# A designed minibinder against a bacterial site-specific recombinase: residue-level notes on the interface

The surface considered here poses a mixed chemical problem. Part of it is an exposed β-strand, whose backbone can pair with a strand from a partner. Beside it lies a greasy patch with a tryptophan and a phenylalanine, bordered by acidic side chains, and beyond that a pocket lined with aliphatic and aromatic residues. A binder must satisfy the strand, fill the greasy areas and keep its charges in suitable places, all at once.

The target is a site-specific recombinase from Bacteria; the sequence may be one domain of it. The binder is a minibinder of 65 residues.

Target sequence: MQTGSESELEAEINIAAELIEDCINENAHVALDQTEYQKRYDALVARFDKAKGRQTEVTDLIAERKARKHQIESYLKELRSREPLTEFRETDWLAMVDYITVHSKDDIRVTFKDGTEIKA

Starting binder sequence: SSDELEVEFEDGYLKIKIKDPDNYREAAEIISIFLDGVELDDEEKEEALEELKKLLLKVMNKPIQ

This is the structural model for those sequences.
């Protein structure tokens, strides 16, 4: 996730907060239908909570991916200071591989935990 | 939560997330069934597992960019 997506979420949070403030101020100064006011207020709060929840998710994902990337890079650096791998070890793959994607017999791809994809 | 194989079929491809050493055997079987459409006997399961291991080892030895 890049700075653009995180910046867009922060802007949405600020917009929703401003709209909530405006909604409250209008109700304090204008005789509004309270059923419609409550609907608008609840919708704006839900919008704010959704954006805030997504911001937390994005922040956590970025931190997790960054930490995982460092682990993988350190591991690969150690391996490359040794001879090429000659045998499969499950613990190496559990530490590094996120998932395998199979399109066809000739198109099998491995996605590592840092997001790197390599076609077998 | 870490020992369960996650399998998705999406847009005509198979996506497998391996979380446990024992999952590689099951993953190899699922991949073979997806590609060939047949159930495997015990010998074929071991062959599929060895083929998956060779494939993963090959990928590990490729340059990472």
């Amino acid at each position: 996730m890049q700075t653009g997506s995180e910046s867009e979420l922060e802007a949405e949070i600020n917009i929703a907060a401003e709209l909530i403030e405006d909604c409250i101020n209008e109700n304090a100064h204008v005789a509004l239908d309270q059923t419609e006011y409550q609907k608008r207020y609840d919708a704006l709060v839900a919008r704010f909570d959704k954006a805030k929840g997504r911001q937390t998710e994005v922040t956590d994902l970025i931190a997790e991916r960054k930490a995982r990337k460092h682990q993988i890079e350190s591991y690969l650096k150690e391996l490359r200071s040794r001879e090429p791998l000659t045998e499969f070890r499950e613990t190496d793959w559990l530490a590094m591989v996120d998932y395998i994607t199979v399109h066809s017999k000739d198109d099998i791809r491995v996605t590592f935990k840092d997001g790197t994809e390599i076609k077998a | 939560s870490s020992d369960e194989l996650e399998v998705e079929f999406e847009d005509g491809y198979l996506k497998i997330k391996i979380k446990d050493p024992d999952n590689y055997r099951e993953a190899a079987e699922i991949i073979s069934i997806f590609l060939d459409g047949v159930e495997l006997d015990d010998e074929e399961k071991e062959e599929a597992l060895e083929e998956l291991k060779k494939l993963l080892l090959k990928v590990m030895n490729k340059p990472i960019q």

Everything below is computed: a model supplies the structures and also judges each interface, and no laboratory measurement stands behind any outcome. Whether any of these designs really binds is unknown.

In the starting model, binder strand 2 (Y13 to K17) runs along target strand D98 to H103. Backbone hydrogen bonds join binder L14 to target V102 and binder I16 to target I100, and binder K17 forms a salt bridge with target D98. Binder helix 1 offers Y24, I31, F34 and L35. Binder helix 2 supplies the rest, from K53 near target F88 to I64 near target L76. Each candidate below is compared with the incumbent, the best design so far.

## The end of helix 2 and the turn before helix 1

The first candidate combines N to G at position 61, K to E at position 62 and I to A at position 64. Predicted affinity falls far below that of the starting design, which remains the incumbent. In the incumbent, binder N61 hydrogen-bonds to the backbone of target L85, K62 does the same with target K119 and A120 while lying against I118, and I64 rests on L76. The model gives no trustworthy pose for the variant, so its new contacts cannot be described. Glycine has no side chain with which to replace the N61 bond, which may contribute, but the three mutations are not separated.

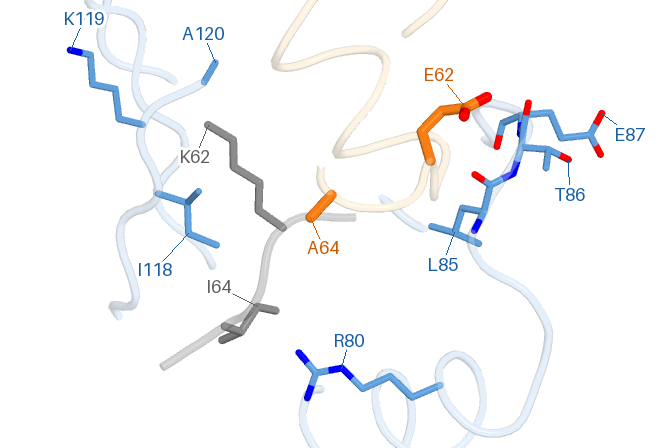
Binder mutations K62E and I64A, with the old side chains in gray, the new ones in orange and target residues including L85, I118, K119 and A120 in blue, the variant being laid onto the earlier pose. In every panel, a dashed line is a polar contact in that particular model; the text follows the consensus of the predictions, so the two can differ.

Next come D to R at position 20, Y to K at position 24 and V to T at position 59. This candidate ranks far lower in the prediction, and the incumbent stays. Binder D20 sits in a loop and only grazes target L94. Y24 covers target F88, E90, W93 and L94, while V59 is enclosed by V110, F112, I118 and A120. No reliable pose is available for the variant. A plausible factor is the polar hydroxyl that threonine brings into the apolar surroundings of position 59, though either of the other changes could matter as much.

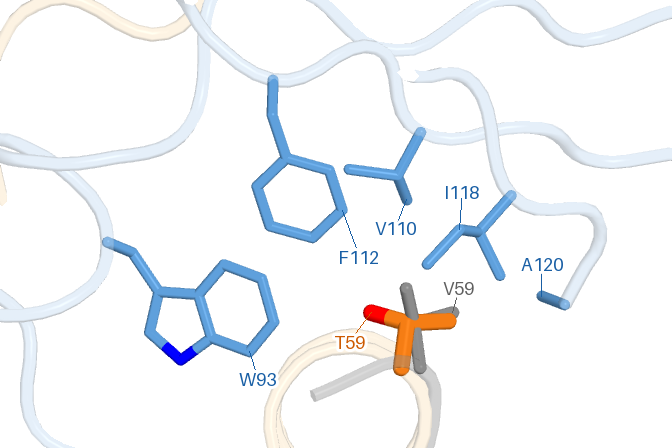
Binder mutation V59T beside target residues W93, V110, F112, I118 and A120, with the variant laid onto the earlier pose.

The third candidate carries L to Q at position 57 and V to N at position 59. It comes out far behind in the prediction, so the starting design is still the incumbent. Binder L57 lies over target L85, T86 and E87, and V59 occupies the same apolar pocket as before. Again the variant has no dependable pose. Both mutations exchange a greasy side chain for an amide, and the likely cost is polarity where the target is largely apolar; the pair does not show which position weighs more.

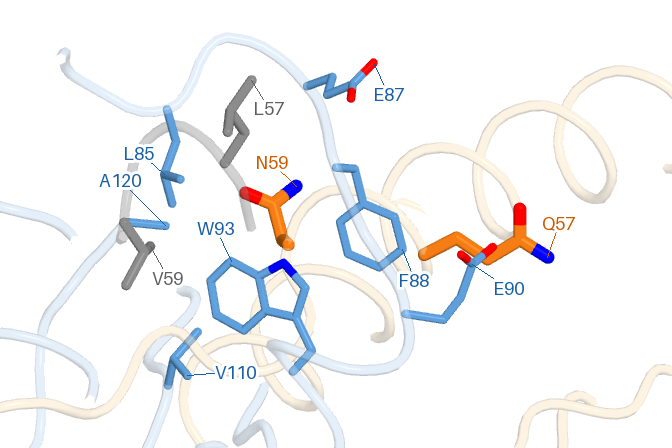
Binder mutations V59N and L57Q near target residues L85, E87, W93, V110 and A120, with the variant laid onto the earlier pose.

The fourth candidate has G to S at position 12 and D to I at position 20. It is predicted to be harmful, and the incumbent is kept. Both positions are in binder loops at the margin of the interface: G12 makes slight contact with target H103, and D20 with target L94. With so little contact to lose, and no confident model of the variant, the contacts offer no explanation.

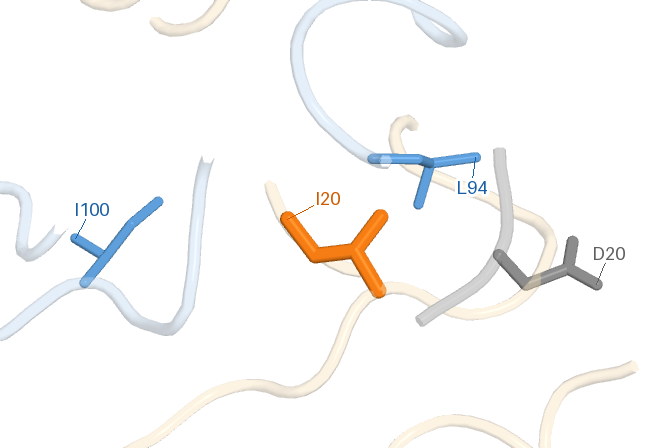
Binder mutation D20I near target residues L94 and I100, with the variant laid onto the earlier pose.

## The paired strand and the F88–W93 patch

The fifth candidate changes three apolar residues to other apolar ones: L to V at position 14, L to M at position 35 and L to I at position 56. It ranks lower, and the incumbent does not change. Binder V14 keeps both the backbone pairing and the side-chain contact with target V102. M35 still touches V102 and K105 but loses S104. I56 retains W93 but gives up F88 and I100, and Y24 also leaves F88. Poorer cover of F88 may explain the drop, even though binder I18 gains a backbone bond to D98 and Y24 gains a hydrogen bond to the backbone of W93.

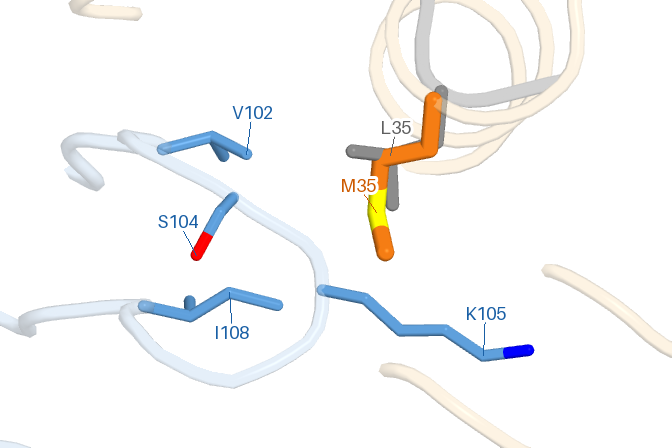
Binder mutation L35M against target residues V102, S104, K105 and I108.

In the sixth candidate, D becomes M at position 20, L becomes P at position 56 and M becomes V at position 60. Predicted affinity falls by a large margin, leaving the starting design in place. Binder L56 had covered target F88, W93 and I100, and M60 had reached L76, L79, L85, W93 and M96. The variant's pose is not trustworthy. Proline is a poor fit within a helix, because it cannot supply the usual backbone hydrogen bond, so L56P is a reasonable suspect but not an isolated one.

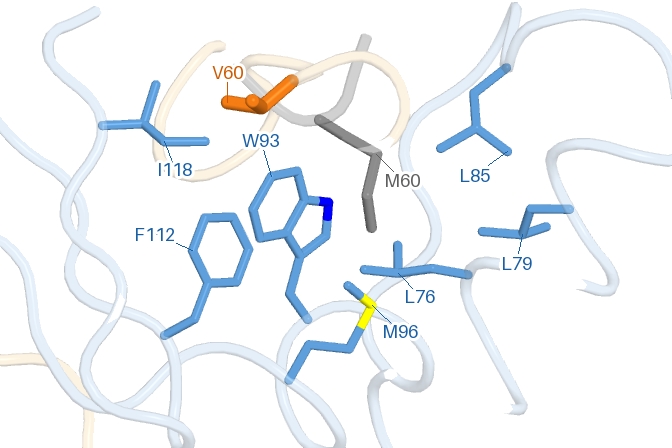
Binder mutation M60V near target residues L76, L79, L85, W93, M96 and F112, with the variant laid onto the earlier pose.

The seventh candidate brings F to Y at position 34, L to F at position 56 and P to L at position 63. It comes out ahead in the prediction and becomes the incumbent, carrying all three mutations forward. Binder Y34 stays on target V102, as phenylalanine did. F56 sits on F88 and W93, without the former contact to I100. The clearest change is at position 63, where proline made only marginal contact: leucine now reaches L76, F112 and I118, and its backbone bonds to R80. Added apolar contact there probably helps, though the share of each mutation is unknown. Binder K58 also gains a hydrogen bond to the backbone of A120.

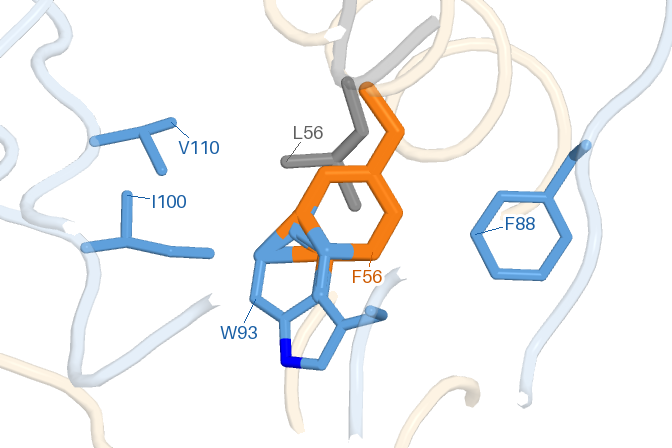
Binder mutation L56F facing target residues F88, W93, I100 and V110.

The eighth candidate has G to A at position 12, Y to F at position 13 and K to D at position 58. It is predicted to be harmful, and the incumbent holds. Binder A12 touches target V102 and H103 as lightly as glycine did, and F13 keeps the tyrosine's contacts with T101 and H103. Position 58 differs: lysine had bonded to the backbone of A120 and lain against it, whereas aspartate has no steady contact. That loss is the most visible candidate cause, but the other two mutations are not cleared.

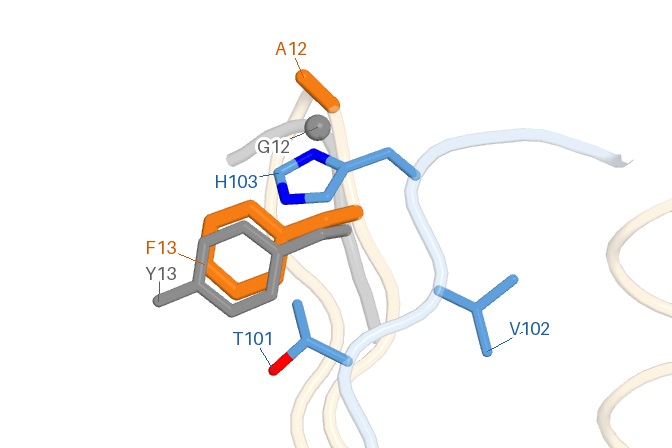
Binder mutations Y13F and G12A beside target residues T101, V102 and H103.

## The acidic border and its aromatic neighbors

The ninth candidate replaces Y with S at position 24 and K with Y at position 53. Predicted affinity is about the same, making the pair harmless but no advance, and the incumbent is retained. Binder Y24 had covered target F88, E90 and W93 and bonded to the backbone of E90; S24 keeps only a hydrogen bond to E90. Meanwhile Y53 leaves F88 to bond with and rest against E90. One loss and one gain around E90 may roughly cancel.

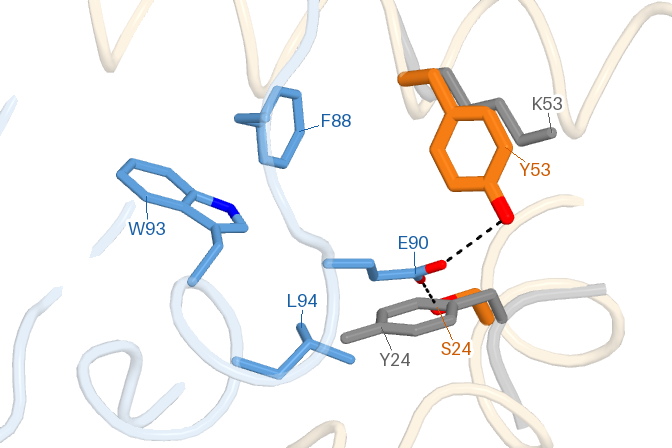
Binder mutations Y24S and K53Y around target residues F88, E90, W93 and L94.

The tenth candidate combines L to F at position 55, F to Y at position 56 and V to S at position 59. It ranks lower than the incumbent, which stays. Two positions actually gain contacts: binder F55 adds target R109 and V110 to I108 and A120, and Y56 adds D92, V97 and a hydrogen bond to the backbone of W93. S59, by contrast, keeps V110 but loses F112, I118 and A120. A small polar residue in that apolar pocket is the likelier liability, although the trio leaves this unproven.

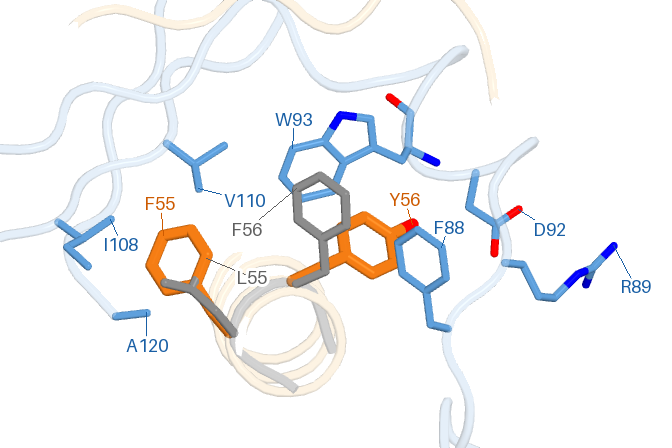
Binder mutations F56Y and L55F among target residues F88, D92, W93, I108, V110 and A120.

The eleventh candidate makes L to I at position 14, P to A at position 21 and Y to D at position 24. It falls far behind in the prediction, and the incumbent is unchanged. The whole pose shifts. Binder I14 loses its pairing with target V102 and lands on W93, A21 loses E90 and L94, and D24 has no steady contact where tyrosine had several. Contacts from Y13 and K15 to the target strand vanish too. Aspartate at 24 faces an acidic border, and repulsion may contribute to the shift.

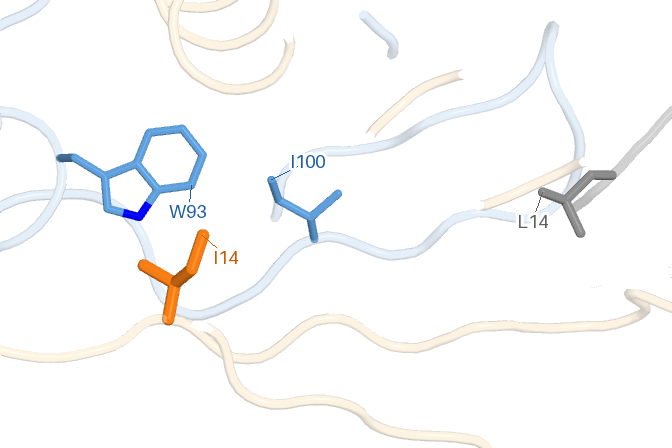
Binder mutation L14I near target residues W93 and I100, with the old binder laid onto the new pose.

The twelfth candidate carries K to M at position 15, K to W at position 53 and F to T at position 56. It is predicted to be harmful, so the incumbent persists. Binder M15 remains on target Y99, and W53 stays on F88 while adding E90. T56 still meets F88 and W93, but it is smaller and lacks the aromatic ring, which may weaken its cover of the patch. Binder N61 also loses its contact with L85. The listed contacts otherwise explain little.

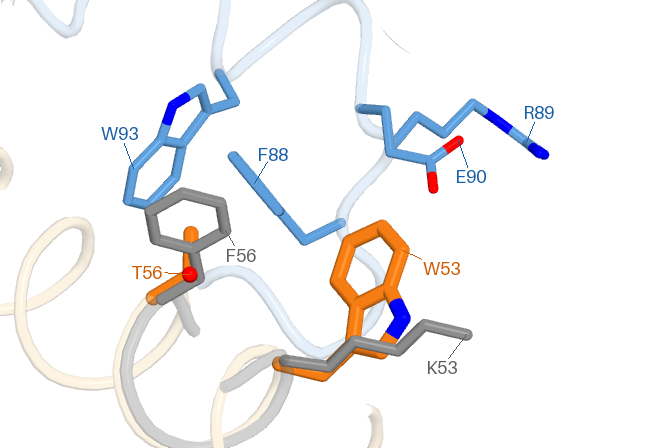
Binder mutations F56T and K53W near target residues F88, E90 and W93.

## The apolar pocket and the helix 2 terminus

The thirteenth candidate pairs V to A at position 59 with I to L at position 64. It ranks higher and becomes the incumbent, with both mutations carried forward. Binder A59 keeps target V110 and I118 but gives up F112 and A120. L64 extends from L79 alone to L79, R80, E83 and L85, and M60 now touches L79 as well. The wider apolar contact at 64 probably helps; whether the smaller residue at 59 helps or is merely tolerated cannot be told from the pair.

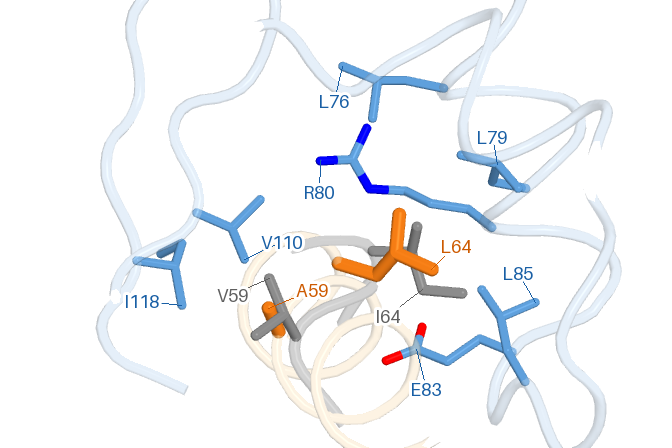
Binder mutations I64L and V59A against target residues L79, R80, E83, L85, V110 and I118.

The fourteenth candidate introduces D to K at position 20, A to E at position 59 and L to E at position 64. Predicted affinity drops sharply, and the incumbent stands. Binder A59 had been set against target V110 and I118, and L64 against L79, R80, E83 and L85. There is no dependable pose to show where the new side chains go. Placing a charge among apolar residues, here at two positions, is the probable burden, with D20K an unresolved third factor.

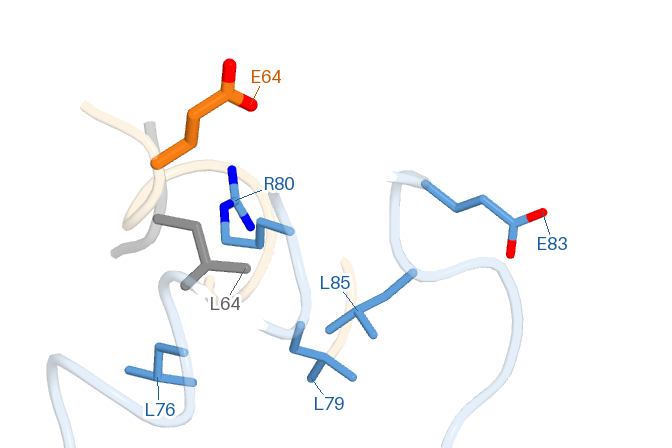
Binder mutation L64E near target residues L76, L79, R80, E83 and L85.

The fifteenth candidate has D to G at position 20, N to S at position 23 and L to P at position 40. It comes out ahead in the prediction, and this set joins the incumbent. Binder G20 grazes target L94 just as aspartate did, and position 40 has no steady target contact before or after. S23 gains a hydrogen bond to W93, which asparagine lacked, and I18 gains V97 and a backbone bond to D98. Against this, Y13 loses T101, P21 loses E90 and L57 loses T86, while binder D22 now lies near the like charge of E90. The new polar contacts may outweigh these losses, but no single mutation can be credited.

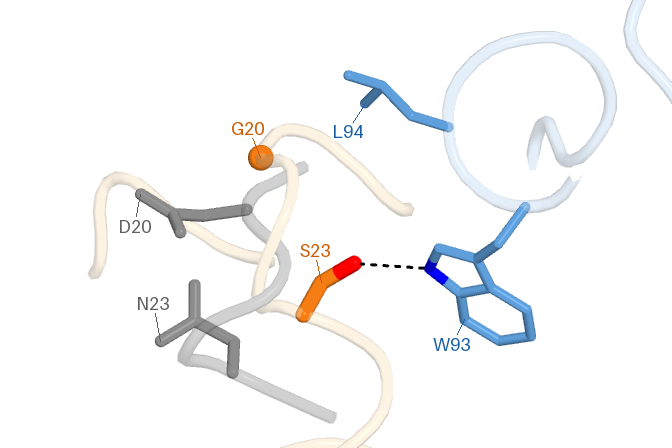
Binder mutations D20G and N23S near target residues W93 and L94.

The sixteenth candidate changes L to A at position 64 and Q to E at position 65. It ranks lower, and the incumbent remains. Binder L64 had covered target L79, R80 and L85; alanine, with far less side chain, reaches only R80. Q65 had brushed E83, and E65 makes no steady contact. The lost apolar cover at 64 is the likely reason, with Q65E a possible partner.

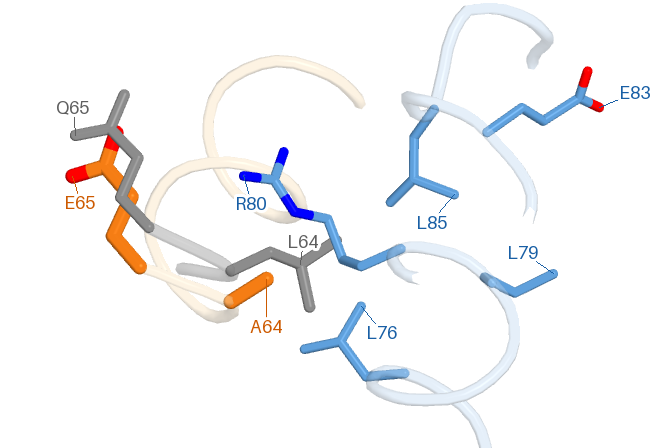
Binder mutations L64A and Q65E beside target residues L79, R80, E83 and L85.

The seventeenth candidate makes K to R at position 53 and A to L at position 59. It is predicted to be strongly harmful, and the incumbent is not displaced. Binder R53 keeps its place on target F88. L59 holds V110, F112 and I118 and even adds A120, so contact alone does not account for the result. Leucine may simply be too bulky for this spot; K58 loses its bond to the backbone of A120 and M60 loses L79.

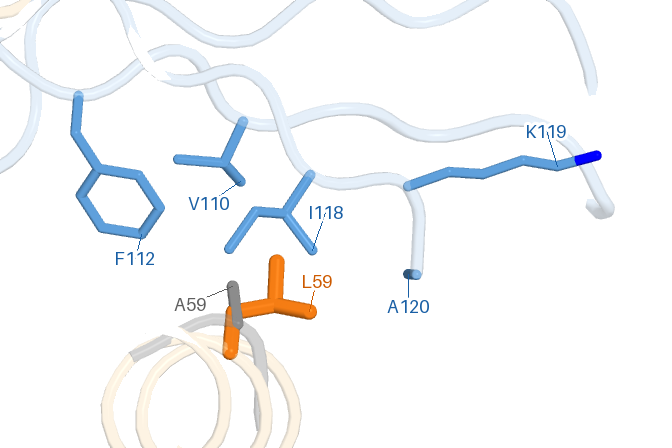
Binder mutation A59L within the pocket formed by target residues V110, F112, I118 and A120.

## The assembled interface

The overall best is therefore the design from the fifteenth candidate. It differs from the start by D20G, N23S, F34Y, L40P, L56F, V59A, P63L and I64L, and it ranks far higher in the prediction, with a confidently modelled interface.

Final binder sequence: SSDELEVEFEDGYLKIKIKGPDSYREAAEIISIYLDGVEPDDEEKEEALEELKKLFLKAMNKLLQ

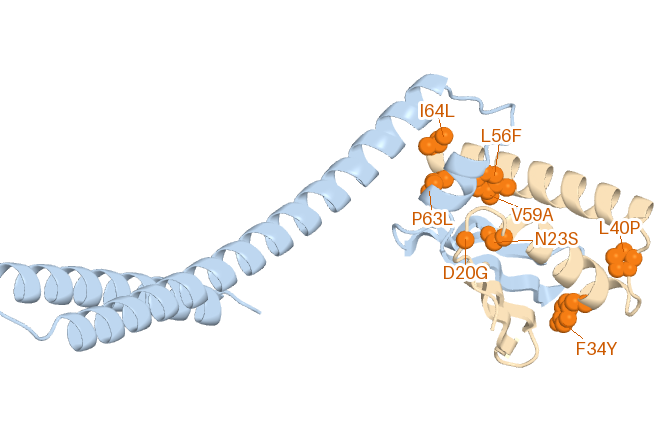
The whole final complex, with the target in pale blue, the binder in pale orange and the side chains that differ from the start as orange spheres.

## What this target wants from a binder

The predictions favor a binder strand that pairs with target strand D98 to V102. In the final model, binder L14, I16 and I18 make the backbone bonds, and K17 answers the charge of D98. Leucine at 14 is the safest choice: valine and isoleucine both appeared in candidates that ranked lower, though always with other mutations.

Over target F88 and W93, position 56 favors a large apolar side chain, with phenylalanine in the best design. Isoleucine, proline, threonine and tyrosine there all came in lower-ranked sets. Nearby, position 24 does well with tyrosine; serine was tolerated alongside K53Y, while lysine and aspartate came with large predicted losses. Position 53 keeps its lysine, as no replacement brought a gain.

The pocket of V110, F112 and I118 favors a small apolar residue at position 59. Alanine is in the best design and valine served before it, whereas threonine, asparagine, serine, glutamate and the larger leucine all accompanied losses. At the end of helix 2, leucines at 63 and 64 suit the greasy surface around L79, L85, F112 and T116. Alanine or glutamate at 64 is best avoided.

Polar residues matter where they reach the target's backbone: N61 to L85, K62 to K119 and K58 to A120 are worth keeping, although their replacements were never tested alone. At position 20, glycine belongs to the best design, while arginine, isoleucine, methionine and lysine came with losses that cannot be pinned on them. In short, the predictions favor matched strands, well-filled apolar patches and lysines at the rim, and they disfavor polar or charged groups in the pocket.